# Mutating a nanobody against a gp53-like domain-containing protein from Bacillota

Target sequence: TQNGWVKFSNGLILQWGYGEGSFTFPISFTETCYSVSLTRSTGNHEHSLILTSKNLTNITWKSKGTNQSNGETSGYVFVVGI

Starting nanobody (both chains are numbered sequentially): EVQLVESGGGVVQPGGSLRLSCAASGSISSSNVMAWYRQAPGKQRELVALILSDGFTSSADSVKGRFTISRVNAKDTVYLQMNSLRPEDTALYYCYMMELKDKRVYEYWGQGTLVTVSS

Modelled complex:
């Protein structure tokens, strides 16, 4: 499937996957989540994905567009931490 | 399908410098990860450095402070600046790209460029 993770010898953990407004990490970070990358999975460039929460086990986000419907929250996630 | 072609490898004395380049046949602006890996004879392939789409970078402890990864999206190119080279850095260096699209993970590997550090 598309969800996955890799742990490097320096302790860094890179995790990725797909979610609709939320994404639970394949494994939990123990110290911190340094960085979150959210990319829309649809081609609608008028809507942004806006991170709403981030912790050691998951993130959540919402979709915000201009003056159109709410738009989908589908997105690809990359997170890095330890 | 994206093709990655590494260049810049060669033979260098200990303490020397090299800059590796990885040219992509397609846009790297959509990539989630660009990275350099290396594999010495008889050893497993290991991560050297990575750069994420937001600019976050990380490198292996063995090269920290000596190697720097960078990317220039307008040129669809990723670089590895290698300073203070040591004999243990001798390896075949691979460019790597990971991209999430169509709800799938796509991984692309180059064929490698050889770096030899010897006096």
């Amino acid at each position: 499937t598309q969800n996955g993770w890799v742990k490097f010898s320096n302790g860094l953990i890179l995790q990725w996957g797909y979610g609709e407004g939320s994404f639970t990490f394949p494994i939990s970070f123990t110290e911190t989540c340094y960085s979150v990358s959210l990319t829309r999975s649809t081609g609608n460039h008028e809507h942004s994905l806006i991170l709403t929460s981030k912790n050691l086990t998951n993130i959540t986000w919402k979709s915000k567009g201009t003056n159109q419907s709410n738009g989908e929250t589908s997105g690809y996630v990359f997170v890095v931490g330890i | 399908e994206v093709q990655l072609v590494e260049s810049g490898g060669g033979v260098v004395q200990p303490g020397g410098s090299l800059r590796l380049s990885c040219a992509a046949s397609g846009s790297i602006s959509s990539s989630n990860v660009m990275a350099w890996y290396r594999q010495a004879p008889g050893k497993q392939r290991e991560l050297v450095a990575l750069i994420l789409s937001d600019g976050f970078t990380s490198s292996a402890d063995s090269v920290k402070g000596r190697f720097t990864i960078s990317r220039v999206n307008a040129k669809d190119t990723v670089y590895l600046q290698m300073n203070s080279l040591r004999p243990e850095d001798t390896a075949l260096y691979y460019c790597y790209m990971m991209e999430l699209k169509d709800k799938r993970v796509y991984e692309y590997w180059g064929q490698g460029t050889l770096v030899t550090v010897s006096s």

All complexes here are computer models, so the structures and binding outcomes are predicted rather than measured.

## Mutant 1

Is the nanobody change Phe56Ser + Lys103Gln good or bad for binding?

Prediction: Bad. CDR2 loses an aromatic ring and CDR3 a positive charge, but neither version docks reliably, so contacts cannot explain the decline. The starting nanobody remains the parent, the best design so far.

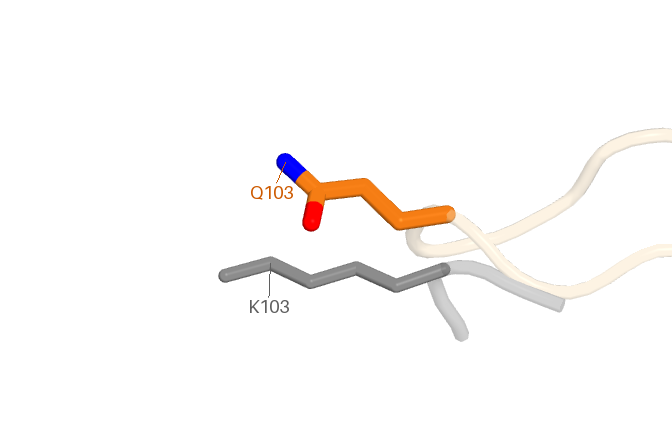
Lys103Gln, with the parent overlaid on the mutant's pose, has no target residue near enough to draw; close-ups show old side chains in gray, new ones in orange and target residues in blue. Each close-up shows one of several predicted models, with close polar atoms joined by dashes; the discussion ignores those that don't recur across predictions.

## Mutant 2

Would you expect Lys101Arg + Val105Leu to loosen the binder's hold?

Prediction: No, it tightens greatly, and a defined pose emerges. In CDR3, Arg101 only grazes target Tyr76, while Leu105 rests against target Trp16. Leucine's longer reach toward that ring may help, though the two effects cannot be separated. This becomes the parent.

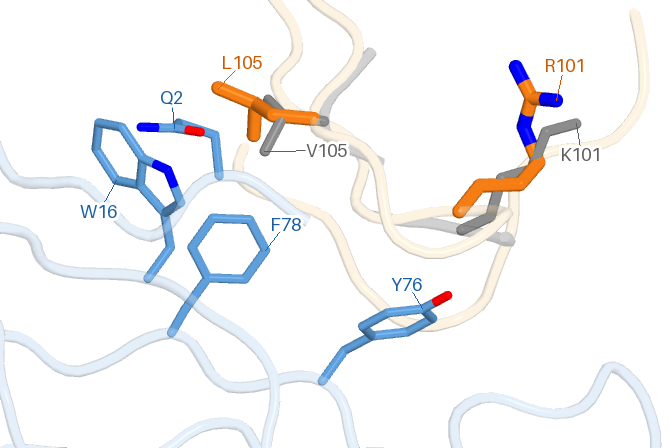
Val105Leu and Lys101Arg with target Gln2, Trp16, Tyr76 and Phe78.

## Mutant 3

Does Phe56Trp + Leu100Tyr outperform the parent in binding?

Prediction: No, it falls far short. Trp56 keeps phenylalanine's contacts with target Leu12, Tyr34, Ser35 and Val80. Tyr100 keeps leucine's with target Trp16, Tyr76 and Phe78, reaches further, and hydrogen-bonds to the target's Gln2 backbone. However, binder Ser59 loses its backbone hydrogen bond to target Asn10, so the larger rings may disturb the fit elsewhere.

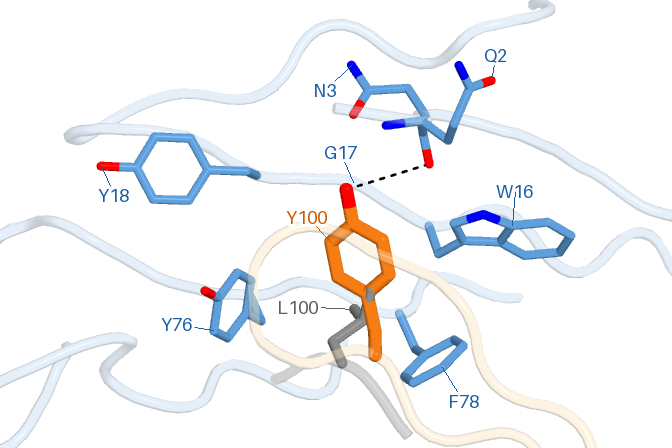
Leu100Tyr with target Gln2, Trp16, Tyr76 and Phe78.

## Mutant 4

Good or bad for binding: Ser30Tyr + Met98Leu?

Prediction: Neither, and the parent stays. In CDR1, Ser30 merely brushes target Thr39, whereas Tyr30 lies against target His45. In CDR3, Leu98 covers target Trp16 and Phe78 as methionine does, suggesting that either hydrophobic side chain serves.

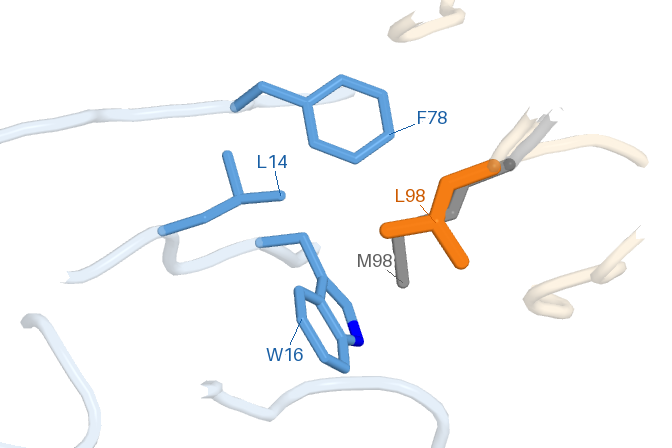
Met98Leu with target Leu14, Trp16 and Phe78.

## Mutant 5

Would you expect Ser30Arg + Asp102Gly to weaken binding?

Prediction: Yes, severely. Arg30 finds no lasting partner, and Gly102 loses the backbone hydrogen bond that Asp102 makes to target Tyr76. Binder Lys103 gains packing there, but Val33, Ser53 and Phe56 lose contacts with target Leu14, Ser37 and Ser35, respectively. Glycine may make CDR3 too flexible.

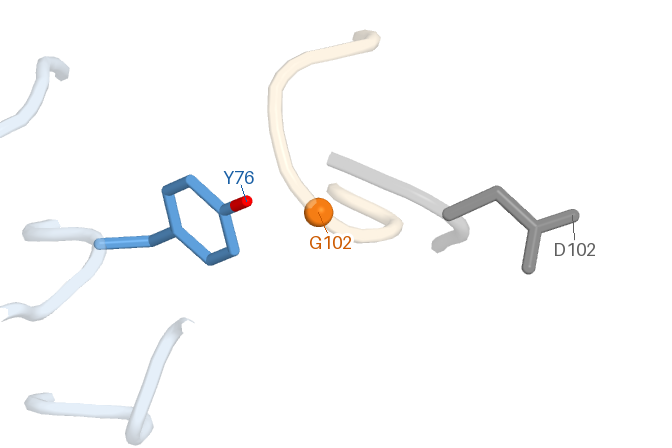
Asp102Gly with target Tyr76, the parent overlaid on the mutant's pose.

## Mutant 6

Is it correct that Ser30Trp + Lys103Asn binds better than the parent?

Prediction: No, it is much worse. Trp30 makes no stable contact. Lys103 lies against target Tyr18, its backbone hydrogen-bonded to target Tyr76; the shorter Asn103 instead forms a backbone bond with target Thr1. Binder Ser53 and Phe56 also lose contacts, hinting that CDR2 is unsettled.

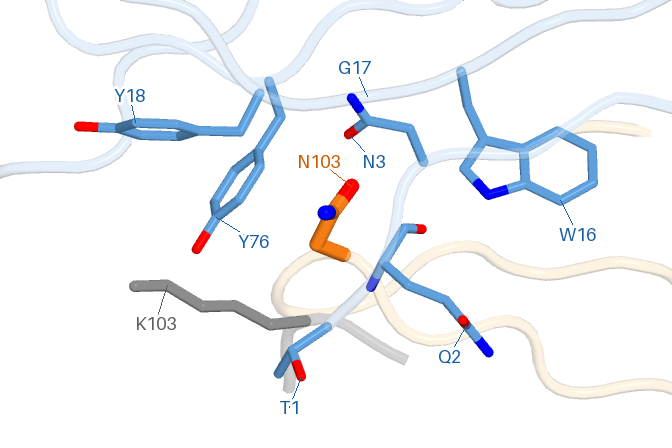
Lys103Asn with target Thr1, Gln2, Tyr18 and Tyr76, the parent overlaid on the mutant's pose.

## Mutant 7

Does Phe56His + Arg101Lys help or hurt binding?

Prediction: It hurts badly. The nanobody docks differently, and neither new residue stays in touch with the target. Arg101 contributes little contact, so the likelier cause is a polar histidine replacing phenylalanine on the largely hydrophobic patch around target Leu12 and Val80.

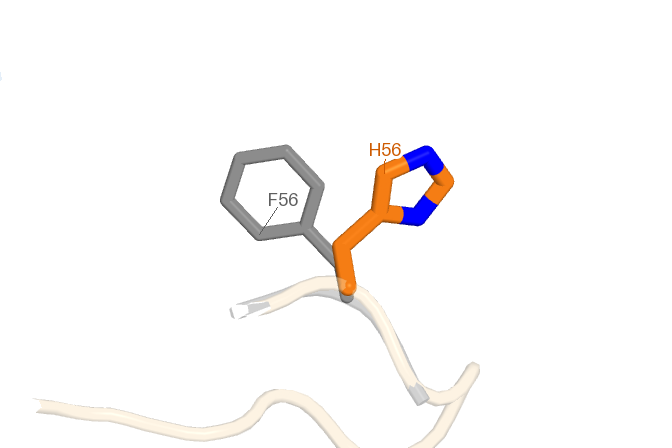
Phe56His, with the parent overlaid on the mutant's pose and no target residue near enough to draw.

## Mutant 8

Would you expect Ser30Asp + Asp54Tyr to loosen the hold?

Prediction: Yes, greatly, leaving no reliable pose. In the parent, Ser30 skims target Thr39, and CDR2's Asp54 skims target Ser35 and Val36. Tyrosine may be too bulky beside that strand, but the new charge at 30 could also matter.

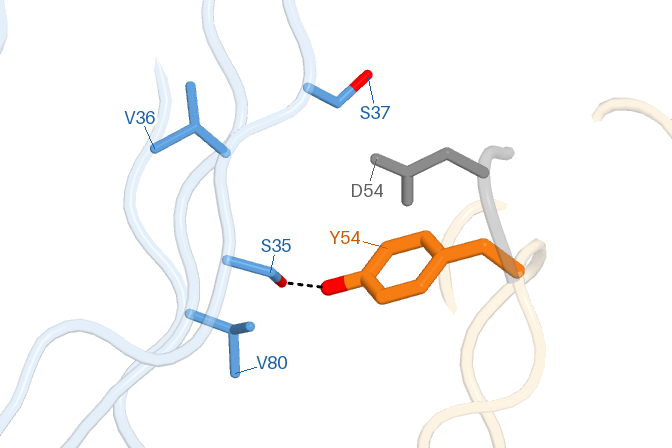
Asp54Tyr with target Ser35, Val36, Ser37 and Val80.

## Mutant 9

Does Leu100Val + Arg101Tyr outperform the parent?

Prediction: No, it does far worse. The pose shifts and neither new residue keeps a steady contact, so leucine's packing on target Trp16, Tyr76 and Phe78 is gone. Binder Val33, Ser53 and Phe56 lose contacts too, although Lys103 gains one. Either mutation might reshape CDR3.

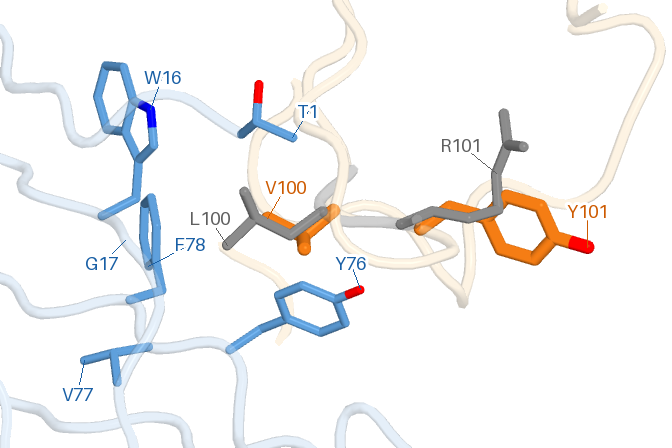
Leu100Val and Arg101Tyr with target Trp16, Tyr76 and Phe78.

## Mutant 10

Good or bad for binding: Ser31His + Lys103Arg?

Prediction: Good, and this becomes the parent. In CDR1, Ser31 touches only target Thr39. His31 hydrogen-bonds to both side chain and backbone of target Ser37, and nestles against target Thr39, Tyr76, Val77 and Phe78. Arg103 repeats lysine's contacts, so the gain probably comes from histidine, whose ring can both pack and hydrogen-bond.

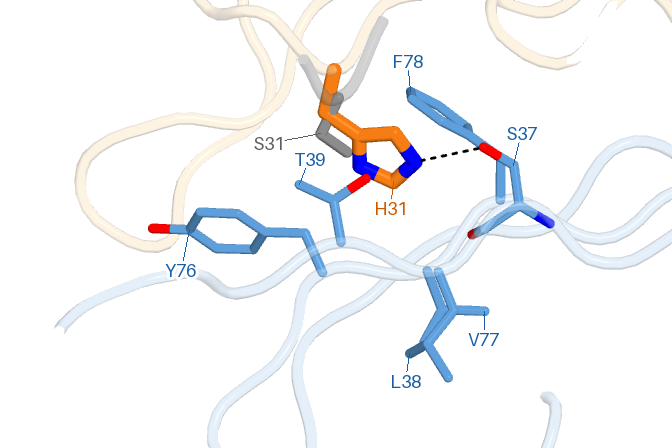
Ser31His with target Ser37, Thr39, Tyr76, Val77 and Phe78.

## Mutant 11

Would you expect Leu52Met + Leu100Phe to weaken the grip?

Prediction: No, it is about unchanged, and the parent stays. Met52 extends beyond target Val80 to Ser37 and Phe78, while Phe100 adds target Gln2, Gly17 and Tyr18. Binder Arg103 gains target Thr1, but Leu105 loses target Phe78. The broader contact brings no evident benefit.

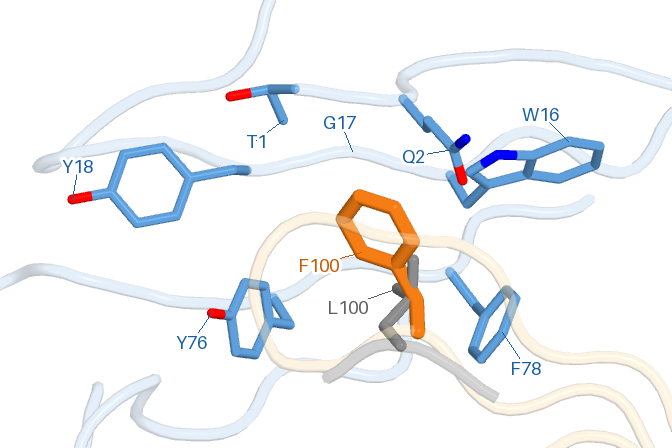
Leu100Phe with target Gln2, Trp16, Tyr18, Tyr76 and Phe78.

## Mutant 12

Is it correct that Asp54Asn + Arg101Lys binds better than the parent?

Prediction: Yes, and it becomes the parent. Asp54 now hydrogen-bonds to target Ser35. Asn54 retains that bond, adds one to the target's Val36 backbone, and packs against target Ser37. Unlike aspartate, the neutral amide can donate hydrogen bonds, a plausible source of the gain. Lys101, like arginine, only grazes target Tyr76.

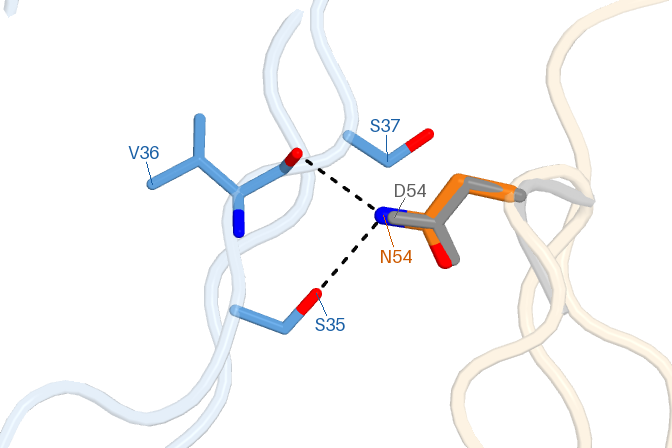
Asp54Asn with target Ser35, Val36 and Ser37.

## Mutant 13

Does Leu100Ala + Leu105Phe help or hurt binding?

Prediction: Neither, so the parent stays. Ala100 loses target Trp16, while Phe105 still covers it, adds target Gly17 and Tyr76, and forms a backbone hydrogen bond to target Gln2. The larger residue may compensate for the smaller. Elsewhere, binder Tyr37 gains target Phe8 as CDR2 sheds some contacts.

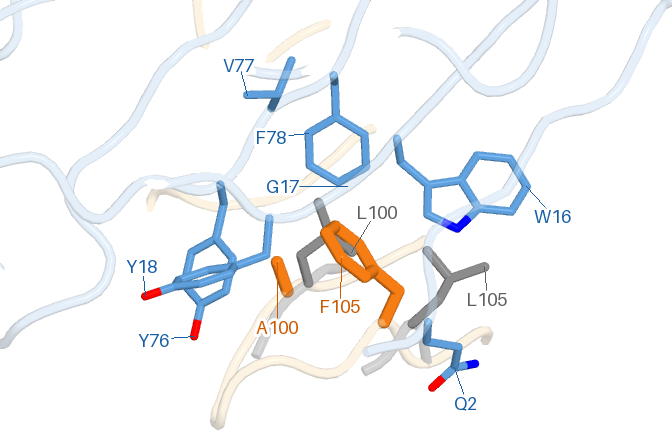
Leu105Phe and Leu100Ala with target Gln2, Trp16, Tyr76 and Phe78.

## Mutant 14

Would you expect Leu50Asn + Leu105Phe to loosen the hold?

Prediction: Yes, sharply, and the model finds no dependable pose. In the parent, CDR2's Leu50 sits against target Phe8 and Leu12, and Leu105 against target Trp16 and Phe78. Phe105 is tolerated in mutant 13, albeit alongside Ala100, so suspicion falls on placing a polar asparagine against hydrophobic partners.

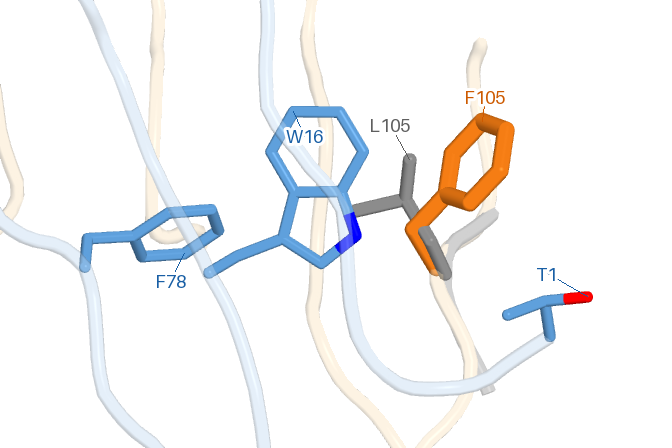
Leu105Phe with target Thr1, Trp16 and Phe78, the mutant overlaid on the parent's pose.

## Mutant 15

Does Ser59Gly + Leu105Lys outperform the parent?

Prediction: No, it is on par and is not kept. Gly59 preserves the bond to target Asn10, which needs only the binder's backbone. Lys105 loses target Phe78 but retains Trp16, presumably through its hydrocarbon stem. Binder His31 gains a hydrogen bond to target Thr39, while Met98 loses target Leu14.

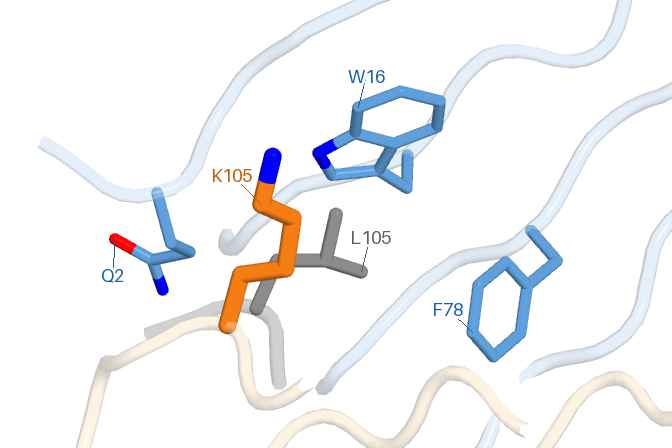
Leu105Lys with target Gln2, Trp16 and Phe78.

## Mutant 16

Good or bad for binding: Asn54Gln + Leu100Trp?

Prediction: Bad. Gln54 keeps asparagine's contacts, and Trp100 adds packing on target Gly17 and a hydrogen bond to the target's Val77 backbone. These contacts do not explain the decline; the larger side chains may fit with some strain.

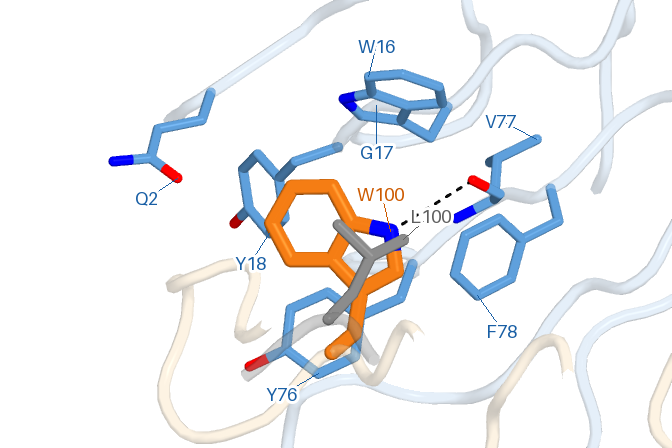
Leu100Trp with target Trp16, Gly17, Tyr76, Val77 and Phe78.

## Mutant 17

Would you expect Leu52Ile + Asn54Lys to weaken binding?

Prediction: Yes, greatly. Ile52 meets target Val80 just as leucine does. Lys54 still touches target Ser37 but loses the hydrogen bonds to target Ser35 and Val36, probably because a long, charged chain cannot reproduce the amide's geometry.

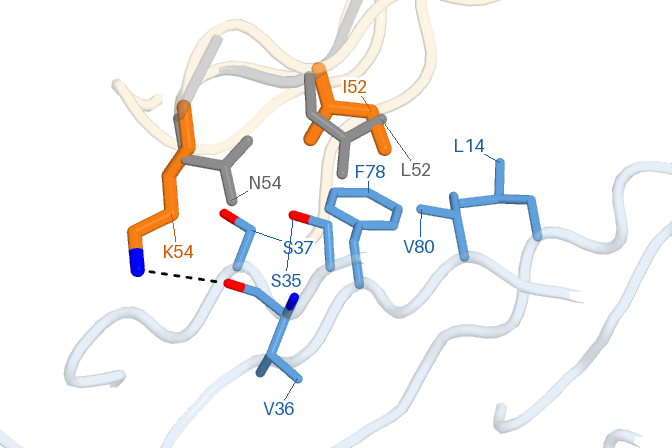
Leu52Ile and Asn54Lys with target Ser35, Val36, Ser37 and Val80.

## Mutant 18

Is it correct that Val33Lys + Asn54Ser binds better than the parent?

Prediction: No, it is far worse and has no reliable pose. CDR1's Val33 packs against target Leu14 and Phe78, an unwelcoming site for a charge, and serine may be too short to make asparagine's bonds. Either could be responsible.

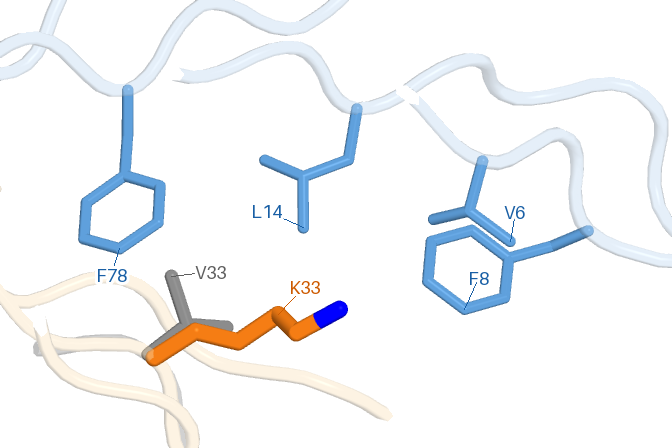
Val33Lys with target Val6, Phe8, Leu14 and Phe78, the mutant overlaid on the parent's pose.

## What this target wants

Mutant 12 is the best design, with a confidently modelled interface and far better predicted binding than the start. It carries Ser31His + Asp54Asn + Lys103Arg + Val105Leu, with position 101 back to lysine.

Final nanobody: EVQLVESGGGVVQPGGSLRLSCAASGSISSHNVMAWYRQAPGKQRELVALILSNGFTSSADSVKGRFTISRVNAKDTVYLQMNSLRPEDTALYYCYMMELKDRRLYEYWGQGTLVTVSS

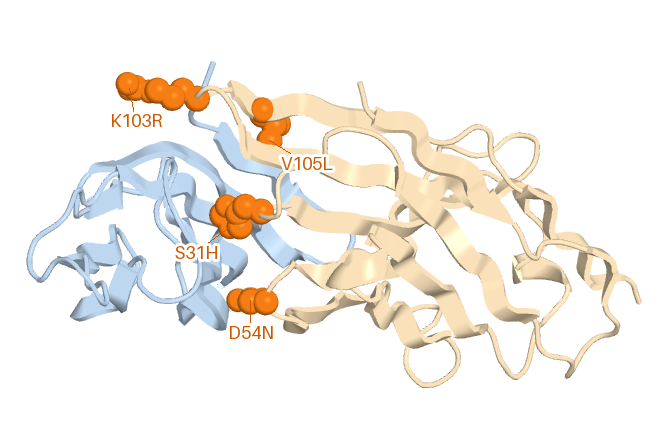
The final complex, with the target pale blue, the binder pale orange and side chains that differ from the start as orange spheres.

The predictions favor hydrophobic cover across the target's strands. Binder Leu47 and Leu50 meet target Phe8, Leu52 and Phe56 meet target Val80, and Val33, Met98, Leu100 and Leu105 share target Leu14, Trp16 and Phe78. Positions 98, 100 and 105 allow some variation.

They also favor well-placed hydrogen bonds: binder His31, Ser53 and Asn54 to target Ser35 through Ser37, binder Ser58 and Ser59 to target Asn10, and the backbones of binder Asp102 and Arg103 to target Tyr76. A long, basic side chain at 103 suits target Tyr18.

Because every mutant pairs two mutations, the warnings are inferences. The models disfavor polar or charged replacements at 33, 50 and 56, lysine, serine or tyrosine at 54, glycine at 102, and tyrosine or tryptophan at 100. Extra contacts alone do not ensure better predicted binding.